# Side-chain changes in a minibinder against NADH-quinone oxidoreductase subunit E

A cysteine, set in a loop between a glutamine and a leucine, marked one edge of the site on the target, bacterial NADH-quinone oxidoreductase subunit E. The rest of the site was made up largely of helices and loops bearing tyrosines, prolines, leucines, histidines and arginines. The binder, a helical protein of 93 residues, met this surface mainly with its third and fourth helices.

Target sequence: MAEVAFNDKARKEAEALFARYPRKVNALLPVLHLAQRENGGWLPPGWDAYVAELCETTLNHVRGVITFYNMYRDTAPGKHHIMVCTCLPCGLCGGAEVLEHLEHRLGIHPGNTTPDGLFSLEEVQCLAACDKAPLMVVNDGVPEQVTLDQIDTWIDQTRAKGA

Starting binder sequence: GRKEIKKTVKKMLKYLKKLGVPKKRRKKFRRQMNKLLKKLDKNPSEDSKDMVLQEIDYMYYYLIEIRKKLSKKKKKKIEKKMIKYLIIVEKLL

Structure prediction before any mutation:
């Protein structure tokens, strides 16, 4: 039973945001960003309604914003959230092939989570190590140059653990 | 109105160029702003106005995504400037 509410620190951040905008509804994007950060990278059920109430707008408006902008997630990331850099240099140096391989191996497109909740995939840019492409980051780890074989081994080992 | 909003959008584009935002992304921002303003002209509503303002905030979040190494002080300065532009546009809508 996770509570649908900001903790005290996040509530203070939200109030500071509201003070800087002409109307509370105009702070919808920063408040959604705050809510996503506070919930491990996504907007769990009920958070759309909570944010709508805080920003003094409609649930339909909030849901429209969540679907319109690609930076908001309404599905939980997997236990192992995989980020692949496909900025132009990375994409030309194998990043696109890594992303395609992961899509095939995991059976999901970027932005989605495997049905067992173990992996999620995201396409990102600017990991600050593009000269070492192709790069992959898992969760909050460091960007690492990877081969397809290393990826397969890691996936197999991670699935064997069930974790 | 619209003429003054477009002047403000030009100022925002110049600022984003100074900050190193790629030309392709600046052109996308200009096109999206023009699209939203046309939509507002056809179907005036508070929701349509709010979509224009939301696009301005989106450019700030895009910028911090591509510039993850920005200092906290620099991010705060950029945020202040982008919110200032948002307020100017809000008053002109």
């Amino acid at each position: 039973m996770a509570e649908v509410a900001f903790n005290d620190k996040a509530r203070k951040e939200a109030e500071a945001l509201f003070a800087r905008y002409p109307r509370k509804v105009n702070a919808l994007l920063p408040v959604l960003h705050l809510a996503q950060r506070e919930n491990g990278g996504w907007l769990p059920p009920g958070w759309d309604a909570y944010v709508a109430e805080l920003c003094e707008t409609t649930l339909n408006h909030v849901r429209g914003v969540i679907t319109f902008y690609n930076m908001y997630r309404d599905t939980a990331p997997g236990k192992h959230h995989i980020m692949v850099c496909t900025c132009l240099p990375c994409g030309l140096c194998g990043g696109a092939e890594v992303l395609e391989h992961l899509e095939h191996r995991l059976g999901i497109h970027p932005g989605n989570t495997t049905p067992d909740g173990l992996f999620s995939l995201e396409e990102v840019q600017c990991l600050a190590a593009c000269d070492k492409a192709p790069l992959m980051v898992v969760n909050d780890g460091v960007p690492e140059q990877v081969t397809l074989d290393q990826i397969d081994t890691w996936i197999d080992q991670t699935r064997a653990k069930g974790a | 109105g619209r003429k003054e909003i477009k002047k403000t959008v030009k100022k925002m584009l110049k600022y984003l160029k100074k900050l190193g935002v790629p030309k392709k992304r600046r052109k996308k921002f200009r096109r999206q702003m023009n699209k939203l303003l046309k939509k507002l002209d056809k179907n005036p509503s508070e929701d349509s106005k709010d979509m224009v303002l939301q696009e301005i905030d989106y450019m700030y979040y895009y910028l911090i995504e591509i510039r993850k190494k920005l200092s906290k002080k620099k991010k705060k300065k950029i945020e202040k400037k982008m919110i200032k532009y948002l307020i100017i546009v809000e008053k002109l809508l």

Each variant carried one change and was compared with the parent sequence, meaning the best design up to that point. Every structure, and every gain, loss or neutral effect described here, was computed rather than measured.

## Lys80→Glu

Lys80, in the binder's fourth helix, had no lasting contact with the target. Replacing it with glutamate was predicted to be helpful, and the variant became the parent sequence. Glu80 only grazed the target's Arg20, so direct contact explained little. Exchanging a positive charge for a negative one near that arginine probably made the local electrostatics more favorable.

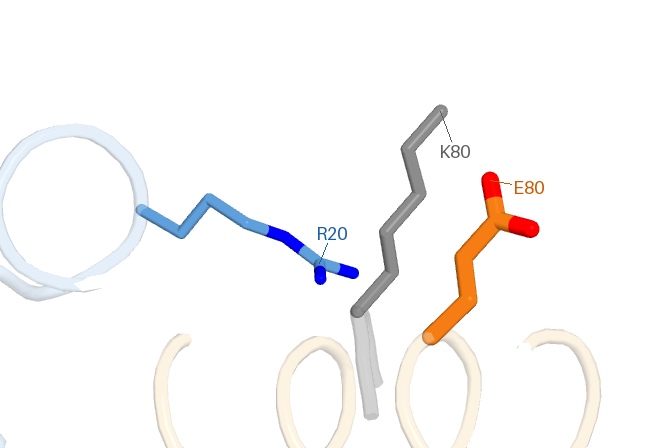
Lys80→Glu beside the target's Arg20, with the old side chain in gray, the new one in orange and target residues in blue. Throughout, dashed lines are the polar contacts of just the one model drawn; only those that persist from model to model count as bonds in the text.

## Ile66→Leu

Ile66, late in the binder's third helix, brushed the target loop of Gln125, Cys126 and Leu127. The change to leucine was predicted to be harmless but of no benefit, and isoleucine was retained. Leu66 still lay lightly against Gln125 and Cys126. So loose a contact presumably did not distinguish between two hydrophobic side chains of equal size.

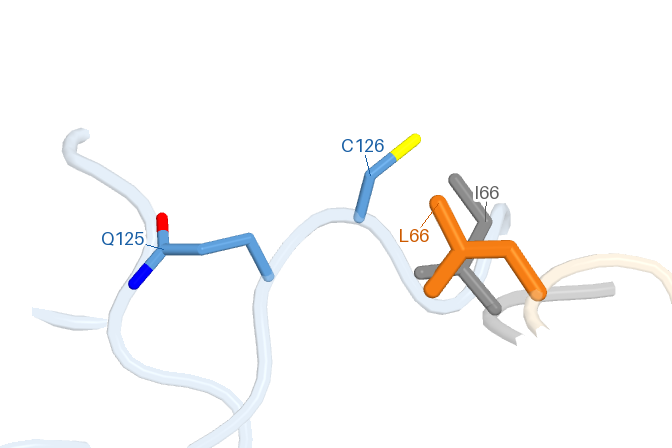
Ile66→Leu with the target's Gln125 and Cys126.

## Tyr61→Asp

In the binder's third helix, Tyr61 rested against the target's Pro30, His33 and Met71. Aspartate in its place was predicted to be very harmful, and the change was discarded. The variant could not be placed on the target with confidence, so no new contacts could be assigned. A short, charged side chain would probably have covered this largely nonpolar patch poorly, while giving up water without adequate compensation.

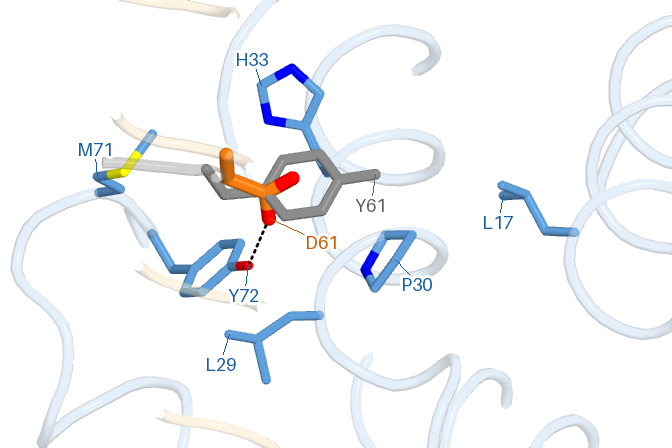
Tyr61→Asp among the target's Leu29, Pro30, His33 and Met71.

## Asp50→Tyr

Asp50, earlier in the same binder helix, formed a salt bridge with the target's Arg23 and a hydrogen bond with its Asn26. The prediction for tyrosine was one of severe harm, and the parent sequence stood. No reliable binding arrangement emerged. The change removed the charge that paired with Arg23 and introduced a bulky ring, and either could have been responsible.

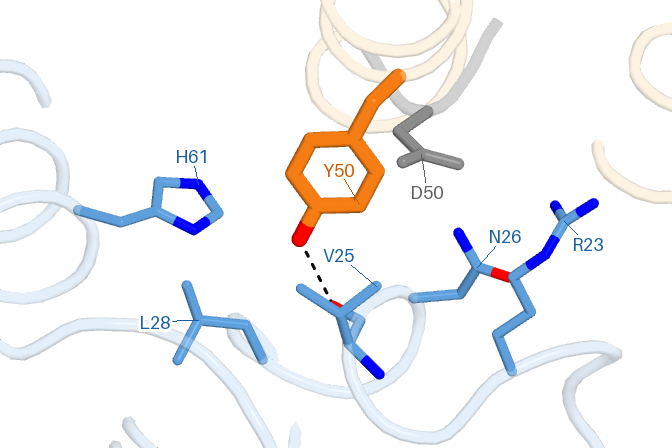
Asp50→Tyr near the target's Arg23, Val25 and Asn26.

## Glu79→Asp

Glu79, in the binder's fourth helix, made a salt bridge with the target's Arg20. Shortening it to aspartate was predicted to be strongly harmful, and glutamate was kept. The position of the binder on the target became uncertain. Since the charge was preserved, the likely problem was reach, as aspartate is shorter by one methylene group. Its lower preference for helices may also have contributed.

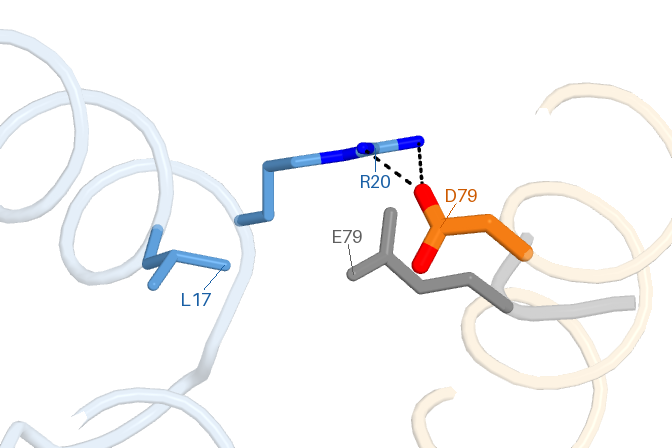
Glu79→Asp with the target's Leu17 and Arg20.

## Tyr61→Leu

Binder Tyr61, whose ring lay on the target's Pro30, His33 and Met71, was next exchanged for leucine. This change was predicted to be helpful and joined Glu80 in the parent sequence.

Leu61 kept all three contacts and added the target's Leu29. Elsewhere, the binder's Glu55 gained a hydrogen bond to target Tyr69, its Asp57 settled against target Pro30, and its Pro22 met target Leu127. Taken with the aspartate variant, this suggested that position 61 needed a nonpolar surface but not an aromatic ring. The more compact leucine may have let the helix seat more closely.

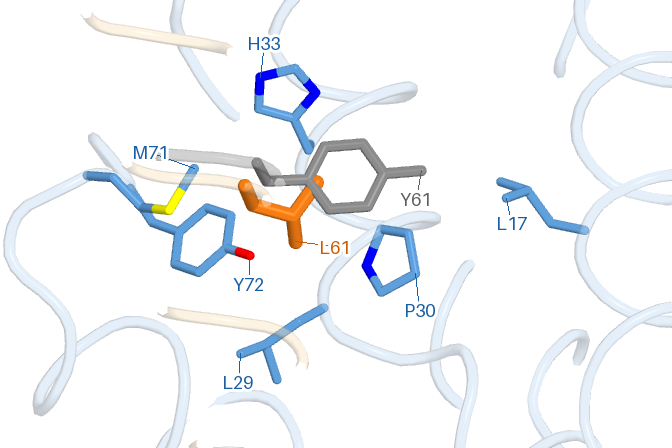
Tyr61→Leu among the target's Leu29, Pro30, His33 and Met71.

## Leu86→Ala

Leu86, in the binder's fourth helix, leaned on the target's Tyr21. Trimming it to alanine was predicted to be harmless, though not an improvement, and leucine stayed. Ala86 had no persistent partner. The binder's Tyr58 gained contact with target Leu29, while its Pro22, Tyr62 and Arg67 lost contacts with the target's Gln125–Leu127 loop. The packing of Leu86 thus appeared dispensable.

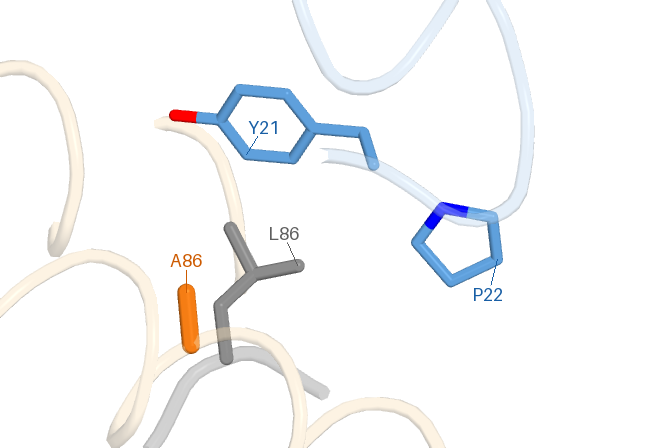
Leu86→Ala beside the target's Tyr21 and Pro22.

## Ile87→Asn

The neighboring binder residue, Ile87, sat against the target's Pro22. With asparagine here, the predicted effect was neutral, and the parent sequence was unchanged. Asn87 still touched that proline and added a hydrogen bond to the backbone of target Arg20. Other contacts shifted both ways: binder Gln54 replaced Glu55 as a hydrogen-bond partner of target Tyr69, and some packing on target Leu127 disappeared. The new backbone bond may have done little more than replace a bond to water.

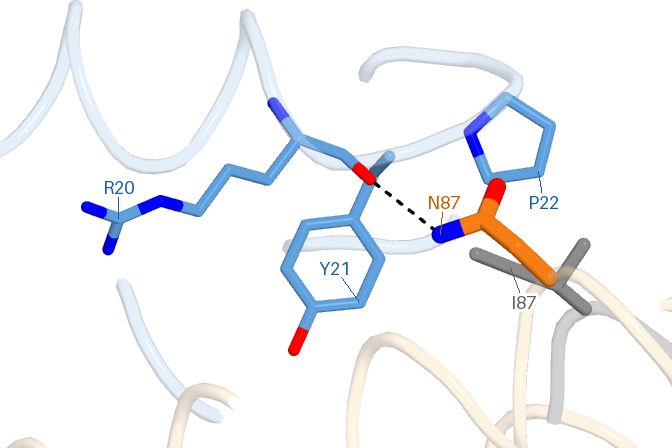
Ile87→Asn with the target's Arg20, Tyr21 and Pro22.

## Lys76→Asn

Lys76, in the binder's fourth helix, made only glancing contact with the target's Arg20. Its replacement by asparagine was predicted to be harmless, without advantage, and was not adopted. Asn76 had no regular contact with the target. Removing a positive charge near Arg20 was therefore not sufficient for a predicted gain, at least from this peripheral position.

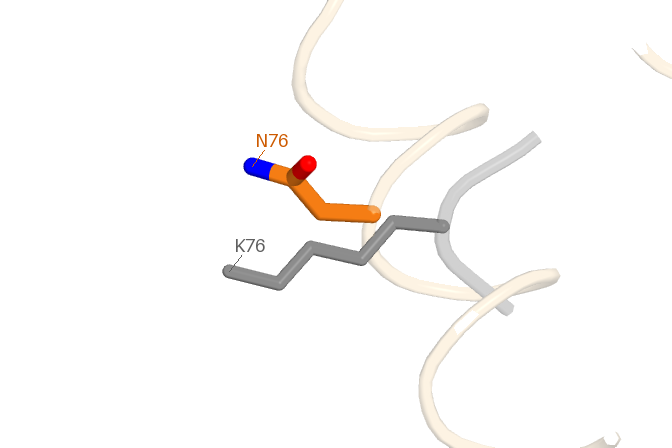
Lys76→Asn, with no target residue close enough to be drawn.

## Glu79→Arg

Binder Glu79, which both packed against the target's Arg20 and paired with its charge, was changed to arginine. The reversal was predicted to be harmful and was rejected. Arg79 brought a positive charge close to Arg20, and the binder's Pro22 and Arg67 lost contact with target Leu127. Binder Glu80 took over the salt bridge to Arg20, which may explain why the predicted harm was smaller than with aspartate, although the parent sequences also differed. Together, the two variants suggested that both the length and the charge of glutamate mattered.

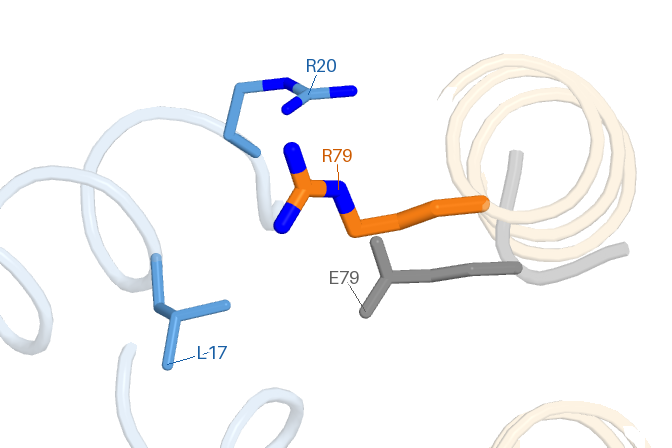
Glu79→Arg with the target's Leu17 and Arg20.

## Pro22→Ser

The binder's own Pro22, in a loop, lay against the target's Leu127. Serine was predicted to make little difference, so proline remained. Ser22 did not hold the contact, and the binder's Tyr62, Arg67 and Glu79 lost packing on the target's Gln125, Leu127 and Arg20, respectively. That these losses were tolerated suggested that the contacts around Leu127 contributed little.

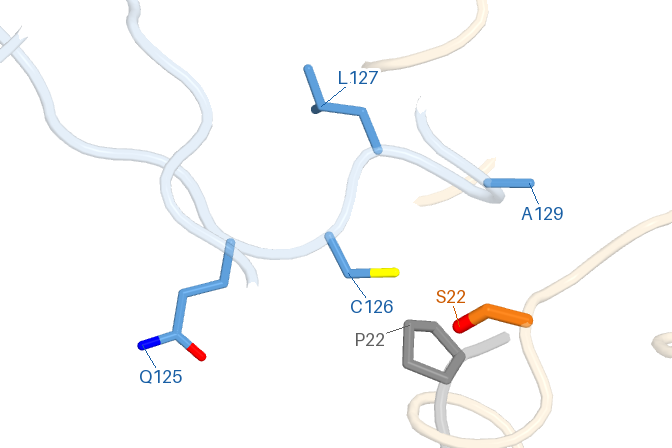
Binder Pro22→Ser near the target's Gln125, Cys126 and Leu127.

## Gln54→His

Gln54, in the middle of the binder's third helix, touched the target's Leu29 and formed a hydrogen bond with its His61. Histidine was predicted to be helpful here, and it was carried into the parent sequence.

His54 preserved both interactions and extended its packing to the target's Val25, Leu28 and Tyr69. The binder's Gln32, Asp47 and Asp50 also gained contacts, with target Phe68, His61 and Val25 respectively, although binder Leu61 drew away from target His33. The imidazole ring probably suited this pocket because it offered a flat face to the hydrophobic residues while keeping a nitrogen available for the hydrogen bond.

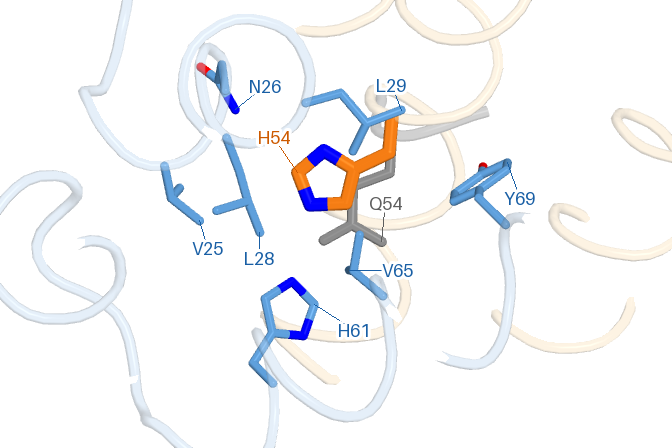
Gln54→His among the target's Val25, Leu28, Leu29, His61 and Tyr69.

## Lys14→Arg

Lys14, in the binder's first helix, had no consistent contact with the target. Arginine was predicted to be a harmless substitute that offered no gain, and it was not taken forward. Arg14 likewise found no partner, and binder Tyr62 lost its packing on target Gln125. A neutral result was unsurprising for an exchange that conserved charge away from the interface.

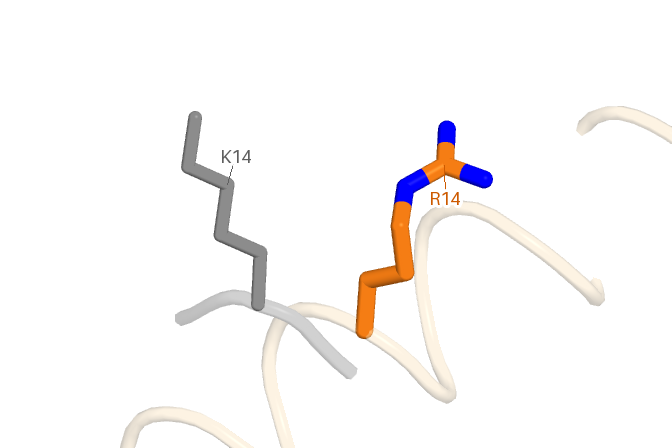
Lys14→Arg, with no target residue near enough to be shown.

## Glu90→Tyr

Near the end of the binder's fourth helix, Glu90 contacted the target's Pro22. The tyrosine variant was predicted to be about equal to the parent sequence, which was retained. Tyr90 spread over the target's Pro22 and Arg23, and binder Tyr58 gained a hydrogen bond to target Asn70. Meanwhile, the binder's Gln32 and Tyr62 lost their packing on target Phe68 and Gln125. These gains and losses may have offset one another.

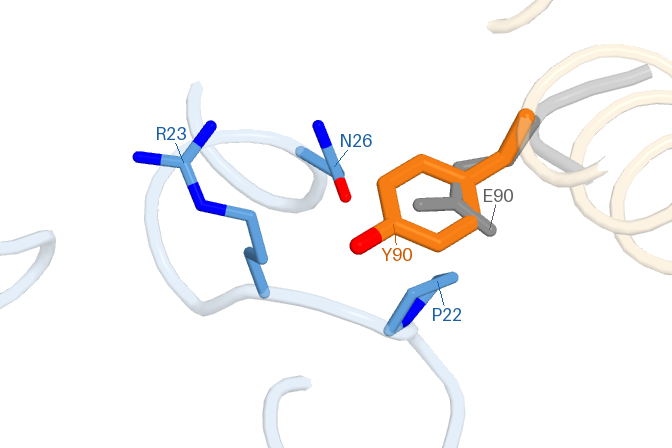
Glu90→Tyr with the target's Pro22, Arg23 and Asn26.

## Asp57→Ser

Asp57, in the binder's third helix, formed a hydrogen bond with the target's Tyr21 and packed against Tyr21, Leu29 and Pro30. The change to serine was predicted to be harmless, with no net gain, and aspartate was kept. Ser57 retained only the contact with Leu29. The contacts did not explain this tolerance, though the cost of partly burying a carboxylate may have cancelled what Asp57 contributed.

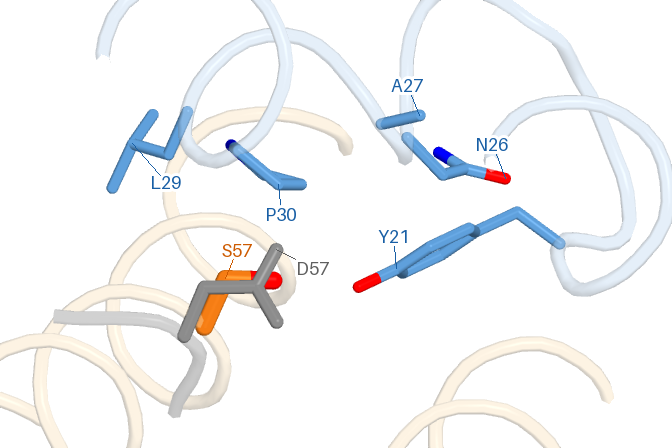
Asp57→Ser near the target's Tyr21, Leu29 and Pro30.

## Ile87→Phe

Binder Ile87, which rested on the target's Pro22, was also replaced by phenylalanine. The larger residue was predicted to be neither helpful nor harmful, and isoleucine stayed. Phe87 reached the target's Tyr21 as well as Pro22, and binder Leu86 also gained contact with that proline. As isoleucine, asparagine and phenylalanine all fared similarly, the position appeared indifferent to both size and polarity within this range.

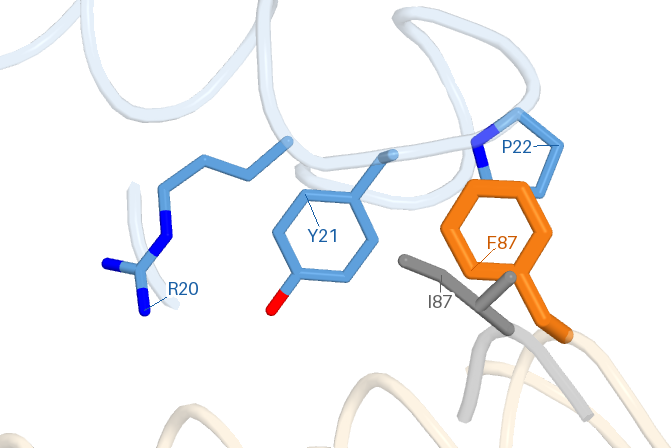
Ile87→Phe with the target's Arg20, Tyr21 and Pro22.

## The final design and what the target favored

The best design combined Lys80→Glu, Tyr61→Leu and Gln54→His. It was predicted to be far better than the starting binder, and its interface was modelled with confidence.

Final binder sequence: GRKEIKKTVKKMLKYLKKLGVPKKRRKKFRRQMNKLLKKLDKNPSEDSKDMVLHEIDYMYLYLIEIRKKLSKKKKKKIEEKMIKYLIIVEKLL

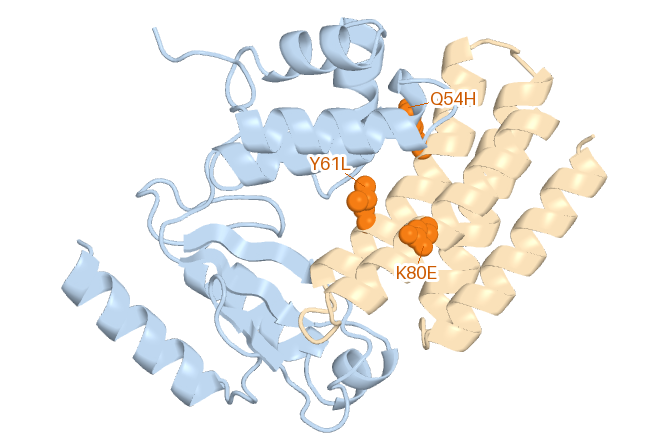
The whole final complex, with the target in pale blue, the binder in pale orange and the side chains that differ from the start as orange spheres.

The predictions favored a third helix that fitted the hydrophobic surface around the target's Leu29. At binder position 54 they preferred histidine, which packed on the target's Val25, Leu28, Leu29 and Tyr69 while forming a hydrogen bond to its His61. At binder position 61 they preferred a compact, nonpolar leucine against target Leu29 and Pro30.

They also favored acidic partners for the target's two arginines. Binder Asp50 paired with Arg23, and the full-length Glu79 paired with Arg20, with a second glutamate nearby at position 80. Binder positions 14, 22, 57, 66, 76, 86, 87 and 90 tolerated the changes tried, and extra contacts around the target's Tyr21 and Pro22 brought no predicted benefit. The features to avoid, according to the predictions, were a short acidic side chain at binder position 61, a bulky neutral ring in place of Asp50, and a shortened or positively charged side chain at position 79.